# Side-chain swaps in a nanobody against glutaredoxin

The target is glutaredoxin from Porcincola intestinalis: MKQVKAFILSGCPYCKKARLAYNELCENNASYREVPVDWILEDQQPDIADQYDYYYTPTMYVDEQKVYESHPGQTYEEIRDEVEKVLKAALA

The starting binder is a nanobody, numbered sequentially along its chain: EVQLVESGGGVVQPGGSLRLSCVASRIILGLVNVAWYRQTPGNQRDWLATIYVDGSTKYADSVKGRFTVSRDNAKNTVYLQMNSLRPEDTALYYCRDLYYQYWGQGTLVTVSS

Predicted structure:
Amino acid sequence: MKQVKAFILSGCPYCKKARLAYNELCENNASYREVPVDWILEDQQPDIADQYDYYYTPTMYVDEQKVYESHPGQTYEEIRDEVEKVLKAALA
Amino acid sequence: EVQLVESGGGVVQPGGSLRLSCVASRIILGLVNVAWYRQTPGNQRDWLATIYVDGSTKYADSVKGRFTVSRDNAKNTVYLQMNSLRPEDTALYYCRDLYYQYWGQGTLVTVSS
Repeated sequence: MKQVKAFILSGCPYCKKARLAYNELCENNASYREVPVDWILEDQQPDIADQYDYYYTPTMYVDEQKVYESHPGQTYEEIRDEVEKVLKAALA
Repeated sequence: EVQLVESGGGVVQPGGSLRLSCVASRIILGLVNVAWYRQTPGNQRDWLATIYVDGSTKYADSVKGRFTVSRDNAKNTVYLQMNSLRPEDTALYYCRDLYYQYWGQGTLVTVSS
């Protein structure tokens, strides 16, 4: 099973939506709960975040490969679909 | 459309000072946390400083004591005052709003003797 690193910012509305989507997906599918997800706050650990090539949060890596990077204007449903792709990639 | 525009970059000798400006349209910078970054070709971005909505600030160790971030809400502008500049500070400097996550296009700073 692969590991997910999810880069987020404090107060970011897309990051809040991603966390809510993650919780919804895990509630509806027990296999998703088994995926190890490391939620990394860029604003608390900028030295870790500076090692990764992204410009928008949330950004999610599966075993160090970027699978999802957000952009301004994403809806909850778009974010949920992307988070599910990340979880599926980690289980594959 | 939201726009962030950096200005104030240029060529300066080591030990010199520059003040960068980040001016926003269609977003109120006083209502979001704002950060400054720099980047050189072929490298990942470096975070430099953040000014929070409550007025508090945070700095990377590499610039602490030399750089100061501030905000003028009347002008919808965030500043980066850079003192004691070194050749290693040569980079493209960006501002970023940390809520909606818009980036400016950058302003070039060159520190050379």

Every structure here is predicted, and every verdict on binding is computed from those structures, not measured.

## V53T

The binder's V53, in CDR2, has no stable contact with the target. What does a threonine do here?

Predicted affinity is essentially unchanged, and the starting design stays. T53 is no more engaged than the valine, so trading a methyl for a hydroxyl probably gives the target little to respond to.

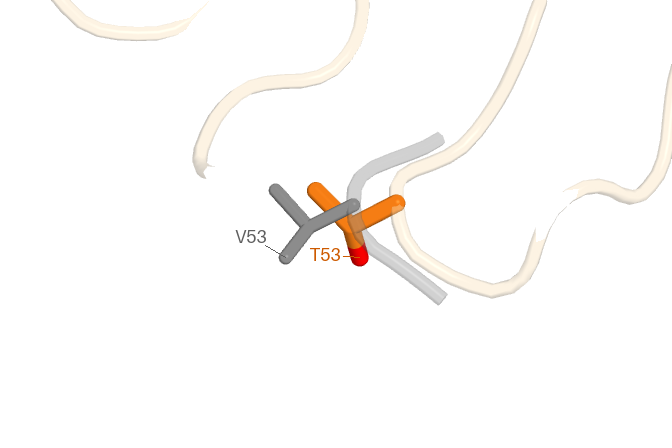
V53T, with the old side chain gray and the new one orange; no target residue, which would be blue, is near enough to draw. Only one of the repeated predictions is pictured each time, with dashes for its possible hydrogen bonds; only those that persist from model to model count as bonds in the text.

## Q101I

In CDR3, Q101 rests against the target's Y56 and T57 and hydrogen-bonds to both the backbone and side chain of T57. How does isoleucine compare?

The variant is far less likely to bind, by the model, and is dropped. No reliable bound arrangement emerges. Isoleucine can pack but its side chain cannot hydrogen-bond, which suggests that the polar links to T57 matter.

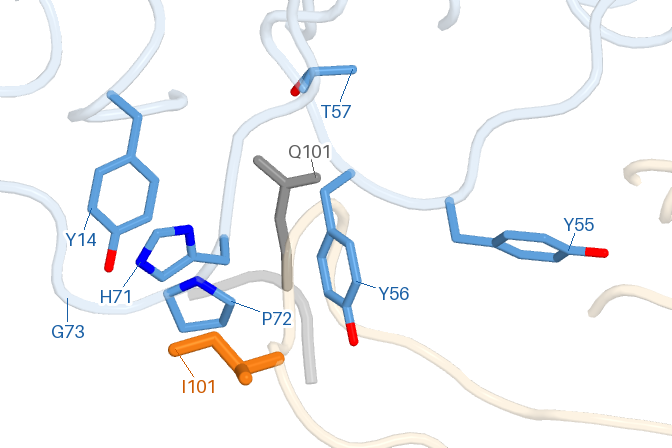
Q101I overlaid on the earlier pose, near the target's Y55, Y56 and T57.

## Y99W

Y99, also in CDR3, lies against the target's G11 and P13. What happens with a larger aromatic ring?

Predicted affinity falls, so tyrosine stays. W99 touches the same residues, and the contacts alone do not explain the drop.

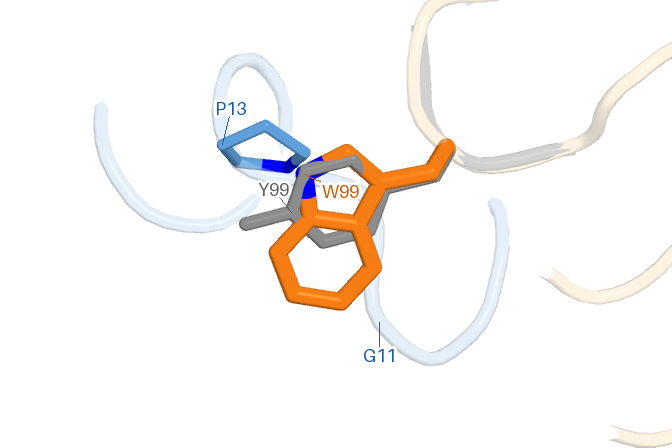
Y99W beside the target's G11 and P13.

## Y52V

The binder's Y52, in CDR2, only grazes the target's D43. What follows from shrinking it to valine?

This variant is more likely to bind, by the model, and becomes the best design so far. V52 makes no lasting contact, and the binder's K58 loses its hydrogen bond to the backbone of D43. No new contact accounts for the gain, though removing a bulky ring may let the rest of the binder settle more comfortably.

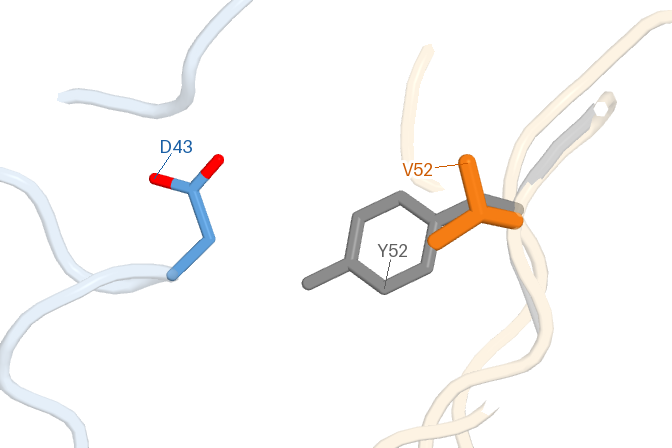
Y52V near the target's D43.

## R96Y

R96, in CDR3, forms a salt bridge with the target's E42 and a hydrogen bond to the backbone of its Y55. How does the design with V52 respond to tyrosine here?

Predicted affinity falls sharply, and R96 is kept. The model cannot place the variant with confidence. Tyrosine has no positive charge to pair with E42, a likely cause of the loss.

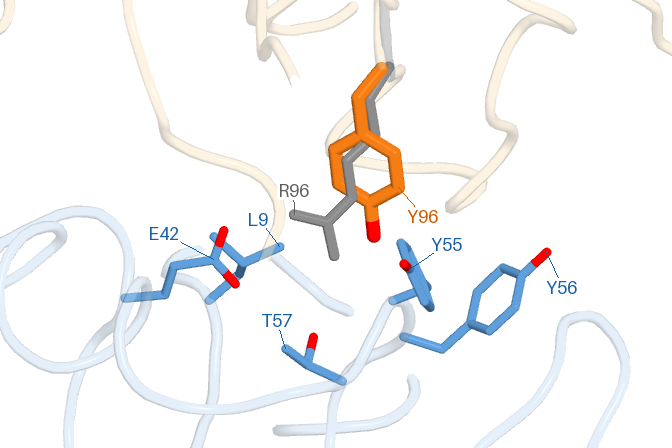
R96Y overlaid on the earlier pose, near the target's E42 and Y55.

## R96K + L98E + Y99Q + Y100W

These swaps all lie in CDR3. R96 bonds to the target's E42 and Y55, L98 packs against its L9, Y99 covers G11 and P13, and Y100 brushes Y14 and P72. What is their joint effect?

By the model, binding becomes much less likely, and the set is discarded. There is no dependable complex to inspect. Lysine keeps the charge but has less reach than arginine, glutamate puts a charge by the nonpolar L9, and glutamine removes a ring. Any of these could hurt, but no single swap can be blamed.

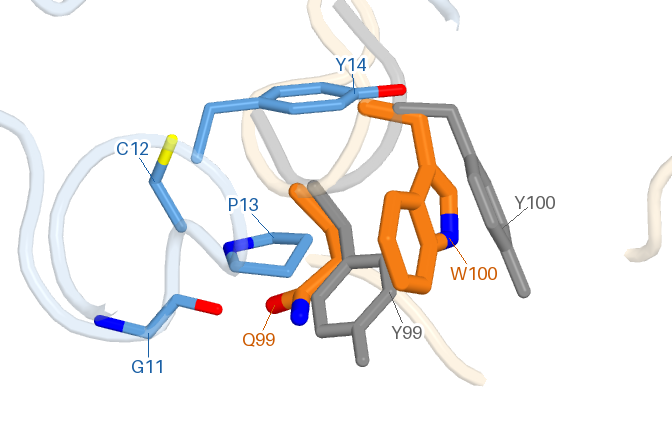
Y100W and Y99Q from this variant, overlaid on the earlier pose near the target's G11, C12, P13 and Y14.

## Y100W

Y100 makes only glancing contact with the target's Y14 and P72. What does tryptophan do as the sole swap?

Predicted affinity rises, and W100 joins V52 in the best design so far. The new ring packs against the target's P13 and Y14, while the binder's framework Q39 gains packing against the target's Y55. The broader ring probably reaches surface that tyrosine only skimmed. A favorable swap can thus hide inside an unfavorable set.

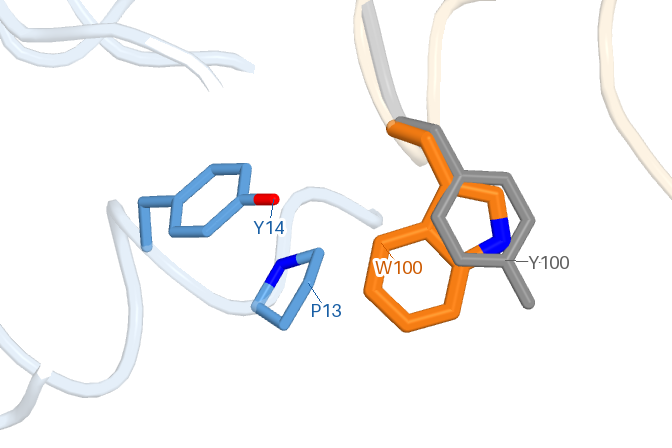
Y100W beside the target's P13 and Y14.

## Y99Q

Y99 still sits against the target's G11 and P13. How does glutamine fare by itself?

The model makes this variant far less likely to bind, so it is set aside. Q99 keeps P13 but loses G11. Elsewhere, the binder's Q39 stops packing on the target's Y55, its R45 loses a hydrogen bond to the backbone of A49, and its Y102 leaves P72. The tyrosine may therefore help seat the whole binder.

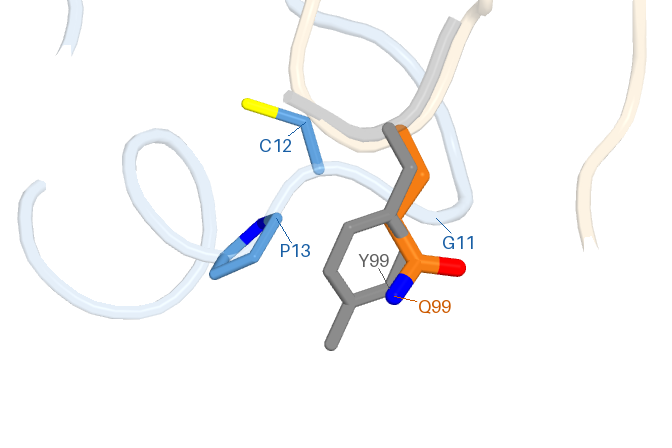
Y99Q near the target's G11, C12 and P13.

## R96W

R96 pairs with the target's E42 and bonds to the backbone of Y55. What if tryptophan takes its place?

A steep fall in predicted affinity keeps arginine in the design. No trustworthy pose is found. Like tyrosine, tryptophan offers an uncharged ring at a site that seems to call for a long, positive side chain.

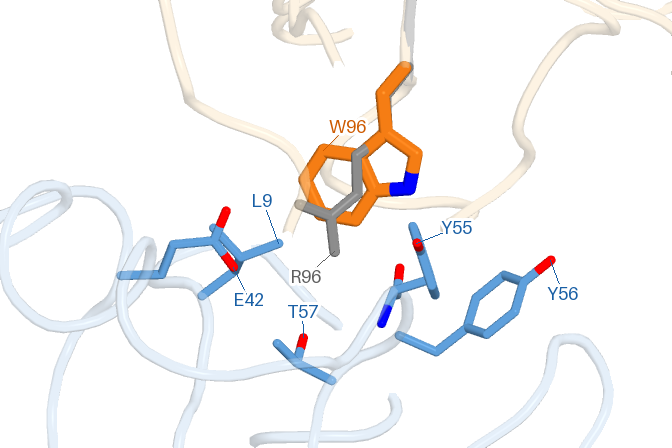
R96W overlaid on the earlier pose, near the target's E42 and Y55.

## Y99F

Phenylalanine differs from Y99, which contacts the target's G11 and P13, only in lacking the hydroxyl. What does this swap do?

Predicted affinity falls a long way, and Y99 remains. F99 holds G11 but loses P13, and the binder's Q39, R45 and Y102 lose the same contacts as with glutamine. The hydroxyl may help position the ring, although no hydrogen bond from it to the target is seen.

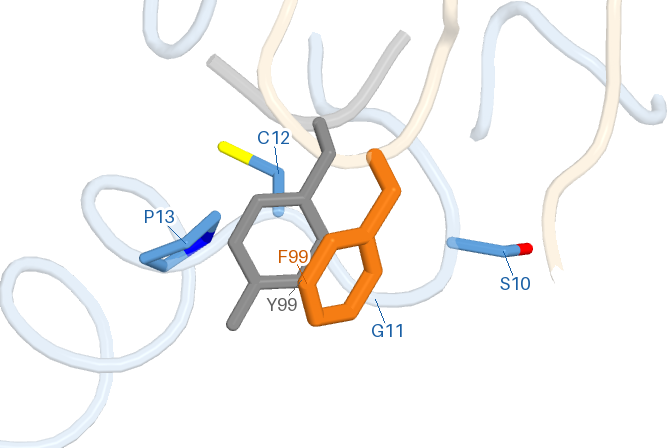
Y99F near the target's S10, G11, C12 and P13.

## G30S + L31D + V53T + L98W

G30 and L31 in CDR1 and V53 in CDR2 have no consistent target contact, while L98 in CDR3 packs against the target's L9. How do these swaps fare together?

Binding is more likely, by the model, and all are carried into the best design so far. W98 keeps L9 and also reaches the target's D43. S30, D31 and T53 make no stable contacts, and the binder's R45 loses a hydrogen bond to the backbone of the target's Y52. Wider packing by W98 is a plausible explanation, but that swap is not tested alone, and the others could act indirectly.

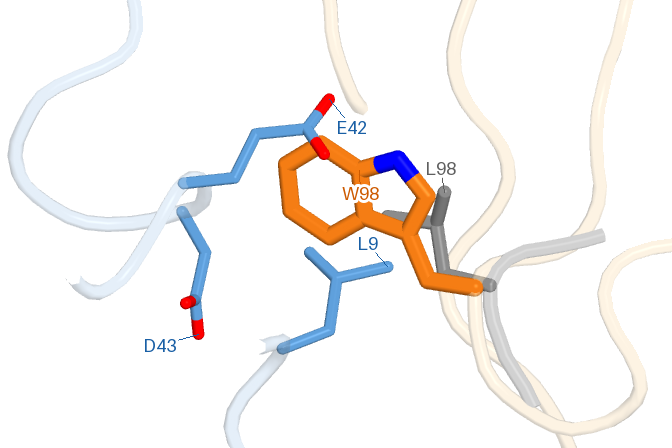
L98W beside the target's L9, E42 and D43.

## K58L + R96Q + Y99F + W100E

K58, in CDR2, now just brushes the target's D43. R96 bonds to E42 and Y55, Y99 meets G11 and P13, and W100 now packs only on P13. What comes of replacing them all?

The variant is much less likely to bind, by the model, and is not kept. Its placement is uncertain. It removes positive charges near the target's acidic E42 and D43, trades a packing ring for a carboxylate, and includes the already unfavorable Y99F. Their shares of the loss cannot be separated.

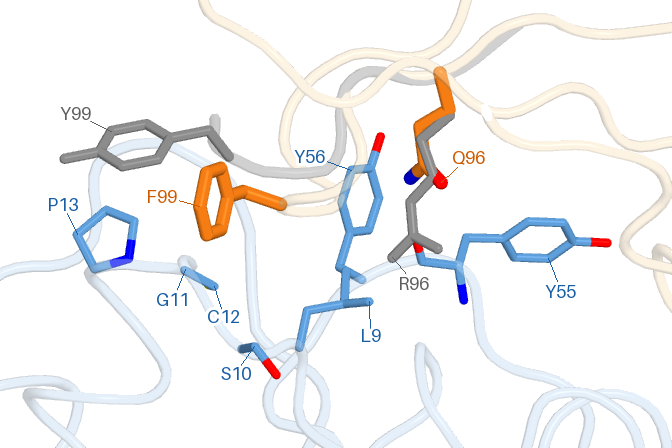
Y99F and R96Q from this variant, overlaid on the earlier pose near the target's G11, P13 and Y55.

## Q101R

Q101 packs against the target's Y56 and T57 and hydrogen-bonds to T57. How does arginine, another polar residue, compare?

Predicted affinity falls heavily, leaving Q101 in place. The model finds no convincing complex. Arginine is longer and charged, and its side chain donates hydrogen bonds without accepting them. Taken with the isoleucine result, this suggests that the site needs glutamine's particular size and amide group.

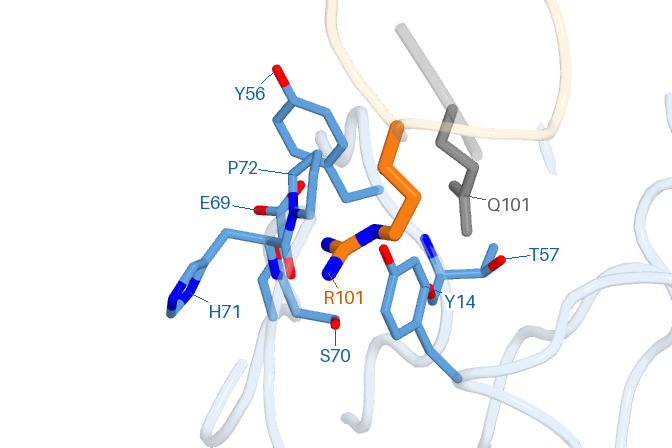
Q101R overlaid on the earlier pose, near the target's Y56, T57 and H71.

## K58N + R96L + W98F + Y99F

K58 grazes the target's D43, R96 bonds to E42 and Y55, W98 spans L9 and D43, and Y99 lies on G11 and P13. Where does this combination leave the design?

It is far less likely to bind, by the model, and the best design so far stands. No pose is reliable. Leucine cannot form the salt bridge to E42, and Y99F is costly even alone, so the result says little about K58N or W98F.

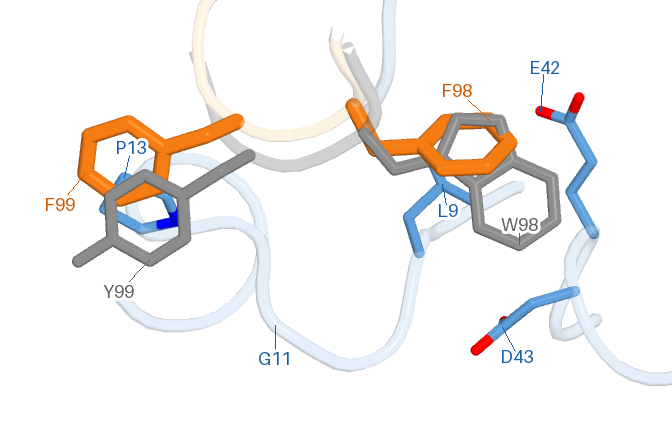
W98F and Y99F from this variant, overlaid on the earlier pose near the target's L9, G11, P13 and D43.

## W98F + Y99F + Q101L + Y102R

Along CDR3, W98 touches the target's L9 and D43, Y99 its G11 and P13, Q101 its Y56 and T57, and Y102 its P72. What happens when these change while R96 stays?

Predicted affinity falls steeply, and none of the swaps is adopted. The binder cannot be confidently positioned, so keeping R96 is not enough. Y99F and the loss of the amide that bonds to T57 are likely contributors, while the effects of W98F and Y102R remain unresolved.

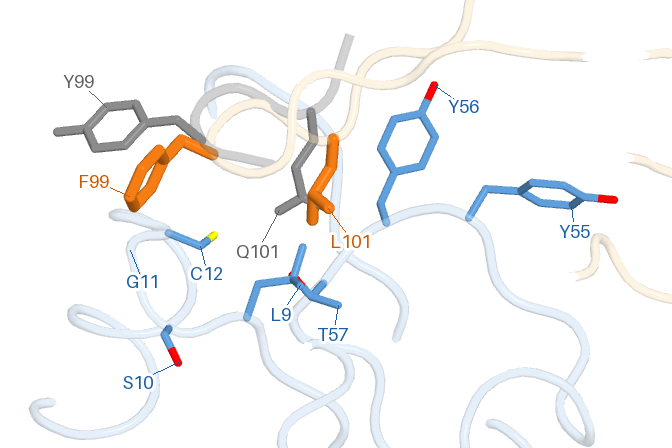
Q101L and Y99F from this variant, overlaid on the earlier pose near the target's G11, Y56 and T57.

## Y99R

The ring of Y99 lies against the target's G11 and P13. What does arginine make of this spot?

By the model, the chance of binding drops greatly, and tyrosine is retained. No credible bound arrangement appears. Glycine and proline offer no opposite charge, and a flexible side chain probably cannot reproduce tyrosine's fit against them.

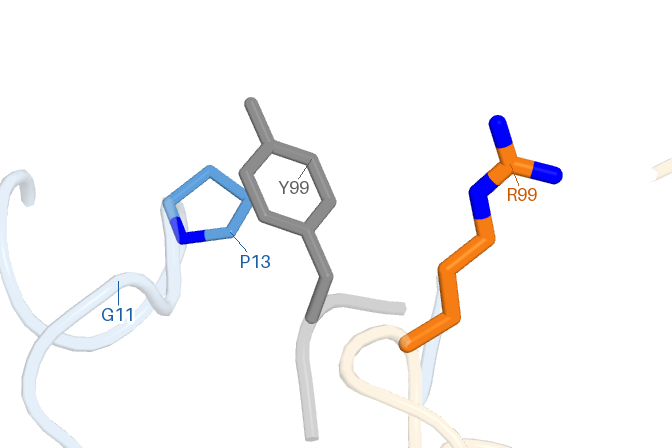
Y99R overlaid on the earlier pose, near the target's G11 and P13.

## T53V

T53, in CDR2, has no persistent contact with the target. What does restoring the original valine do?

Predicted affinity holds about level, and T53 stays. V53 makes no stable contact either. This suggests that V53T added little to the gain from G30S + L31D + V53T + L98W.

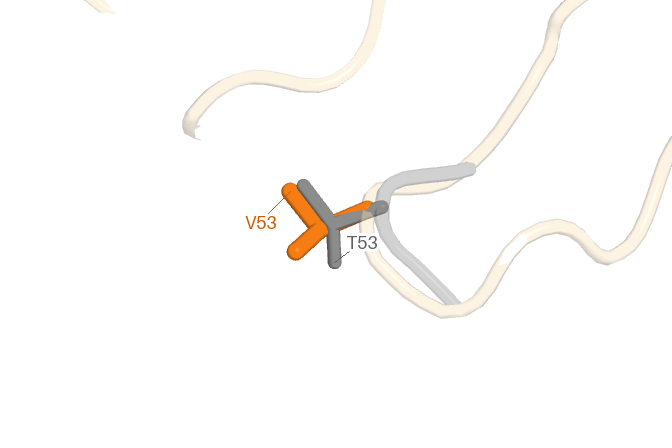
T53V, with no target residue close enough to draw.

## Y99F

Y99 still contacts the target's G11 and P13, but its neighbor is now W98. How does phenylalanine fare in this setting?

The variant is far less likely to bind, by the model, and is dropped. This time there is no dependable pose at all. The preference for tyrosine persists across both backgrounds, again pointing to some role for its hydroxyl.

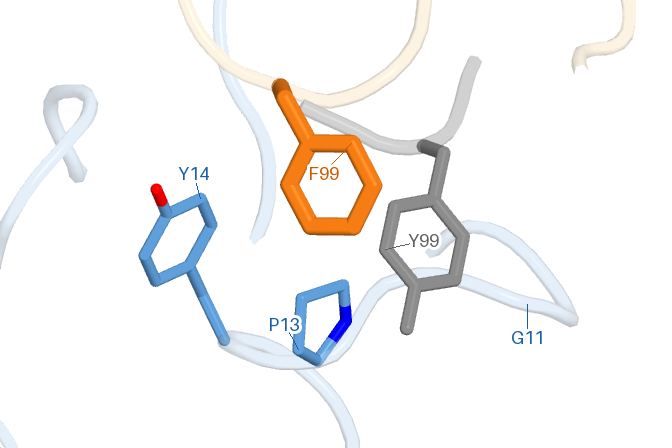
Y99F overlaid on the earlier pose, near the target's G11, P13 and Y14.

## The resulting design

The best design overall carries G30S + L31D + Y52V + V53T + L98W + Y100W. Its interface is confidently modelled, and its predicted affinity is far above that of the start.

Its sequence is: EVQLVESGGGVVQPGGSLRLSCVASRIILSDVNVAWYRQTPGNQRDWLATIVTDGSTKYADSVKGRFTVSRDNAKNTVYLQMNSLRPEDTALYYCRDWYWQYWGQGTLVTVSS

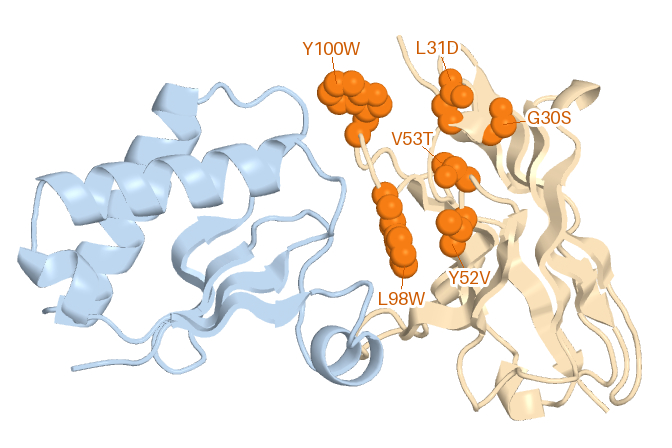
The final complex, with the target pale blue, the binder pale orange and the side chains that differ from the start as orange spheres.

## What this target wants from a binder

The predictions favor a CDR3 with arginine at 96 for the target's E42 and Y55 backbone, tyrosine at 99 against G11 and P13, and glutamine at 101 to hydrogen-bond with T57. Beside these, they favor tryptophan at 100 against P13 and, less certainly, at 98 against L9 and D43. The binder's Y102 packs on P72.

The framework also carries much of the modelled interface, though no variant tests it. The binder's Y37 hydrogen-bonds to the target's E42, and its R45 forms salt bridges with E42 and D50. Its Q39 and W103 hold the target's Y55, Q44 packs on the target's Y52 and D53, and W47 packs on P46. The binder's D46 sits near the like-charged D50 of the target, a possible repulsion.

In CDR2, the predictions prefer valine to tyrosine at 52 and accept either valine or threonine at 53. They argue against removing the charge at 96, placing a hydrophobic or long charged side chain at 101, or replacing Y99, even with another aromatic residue.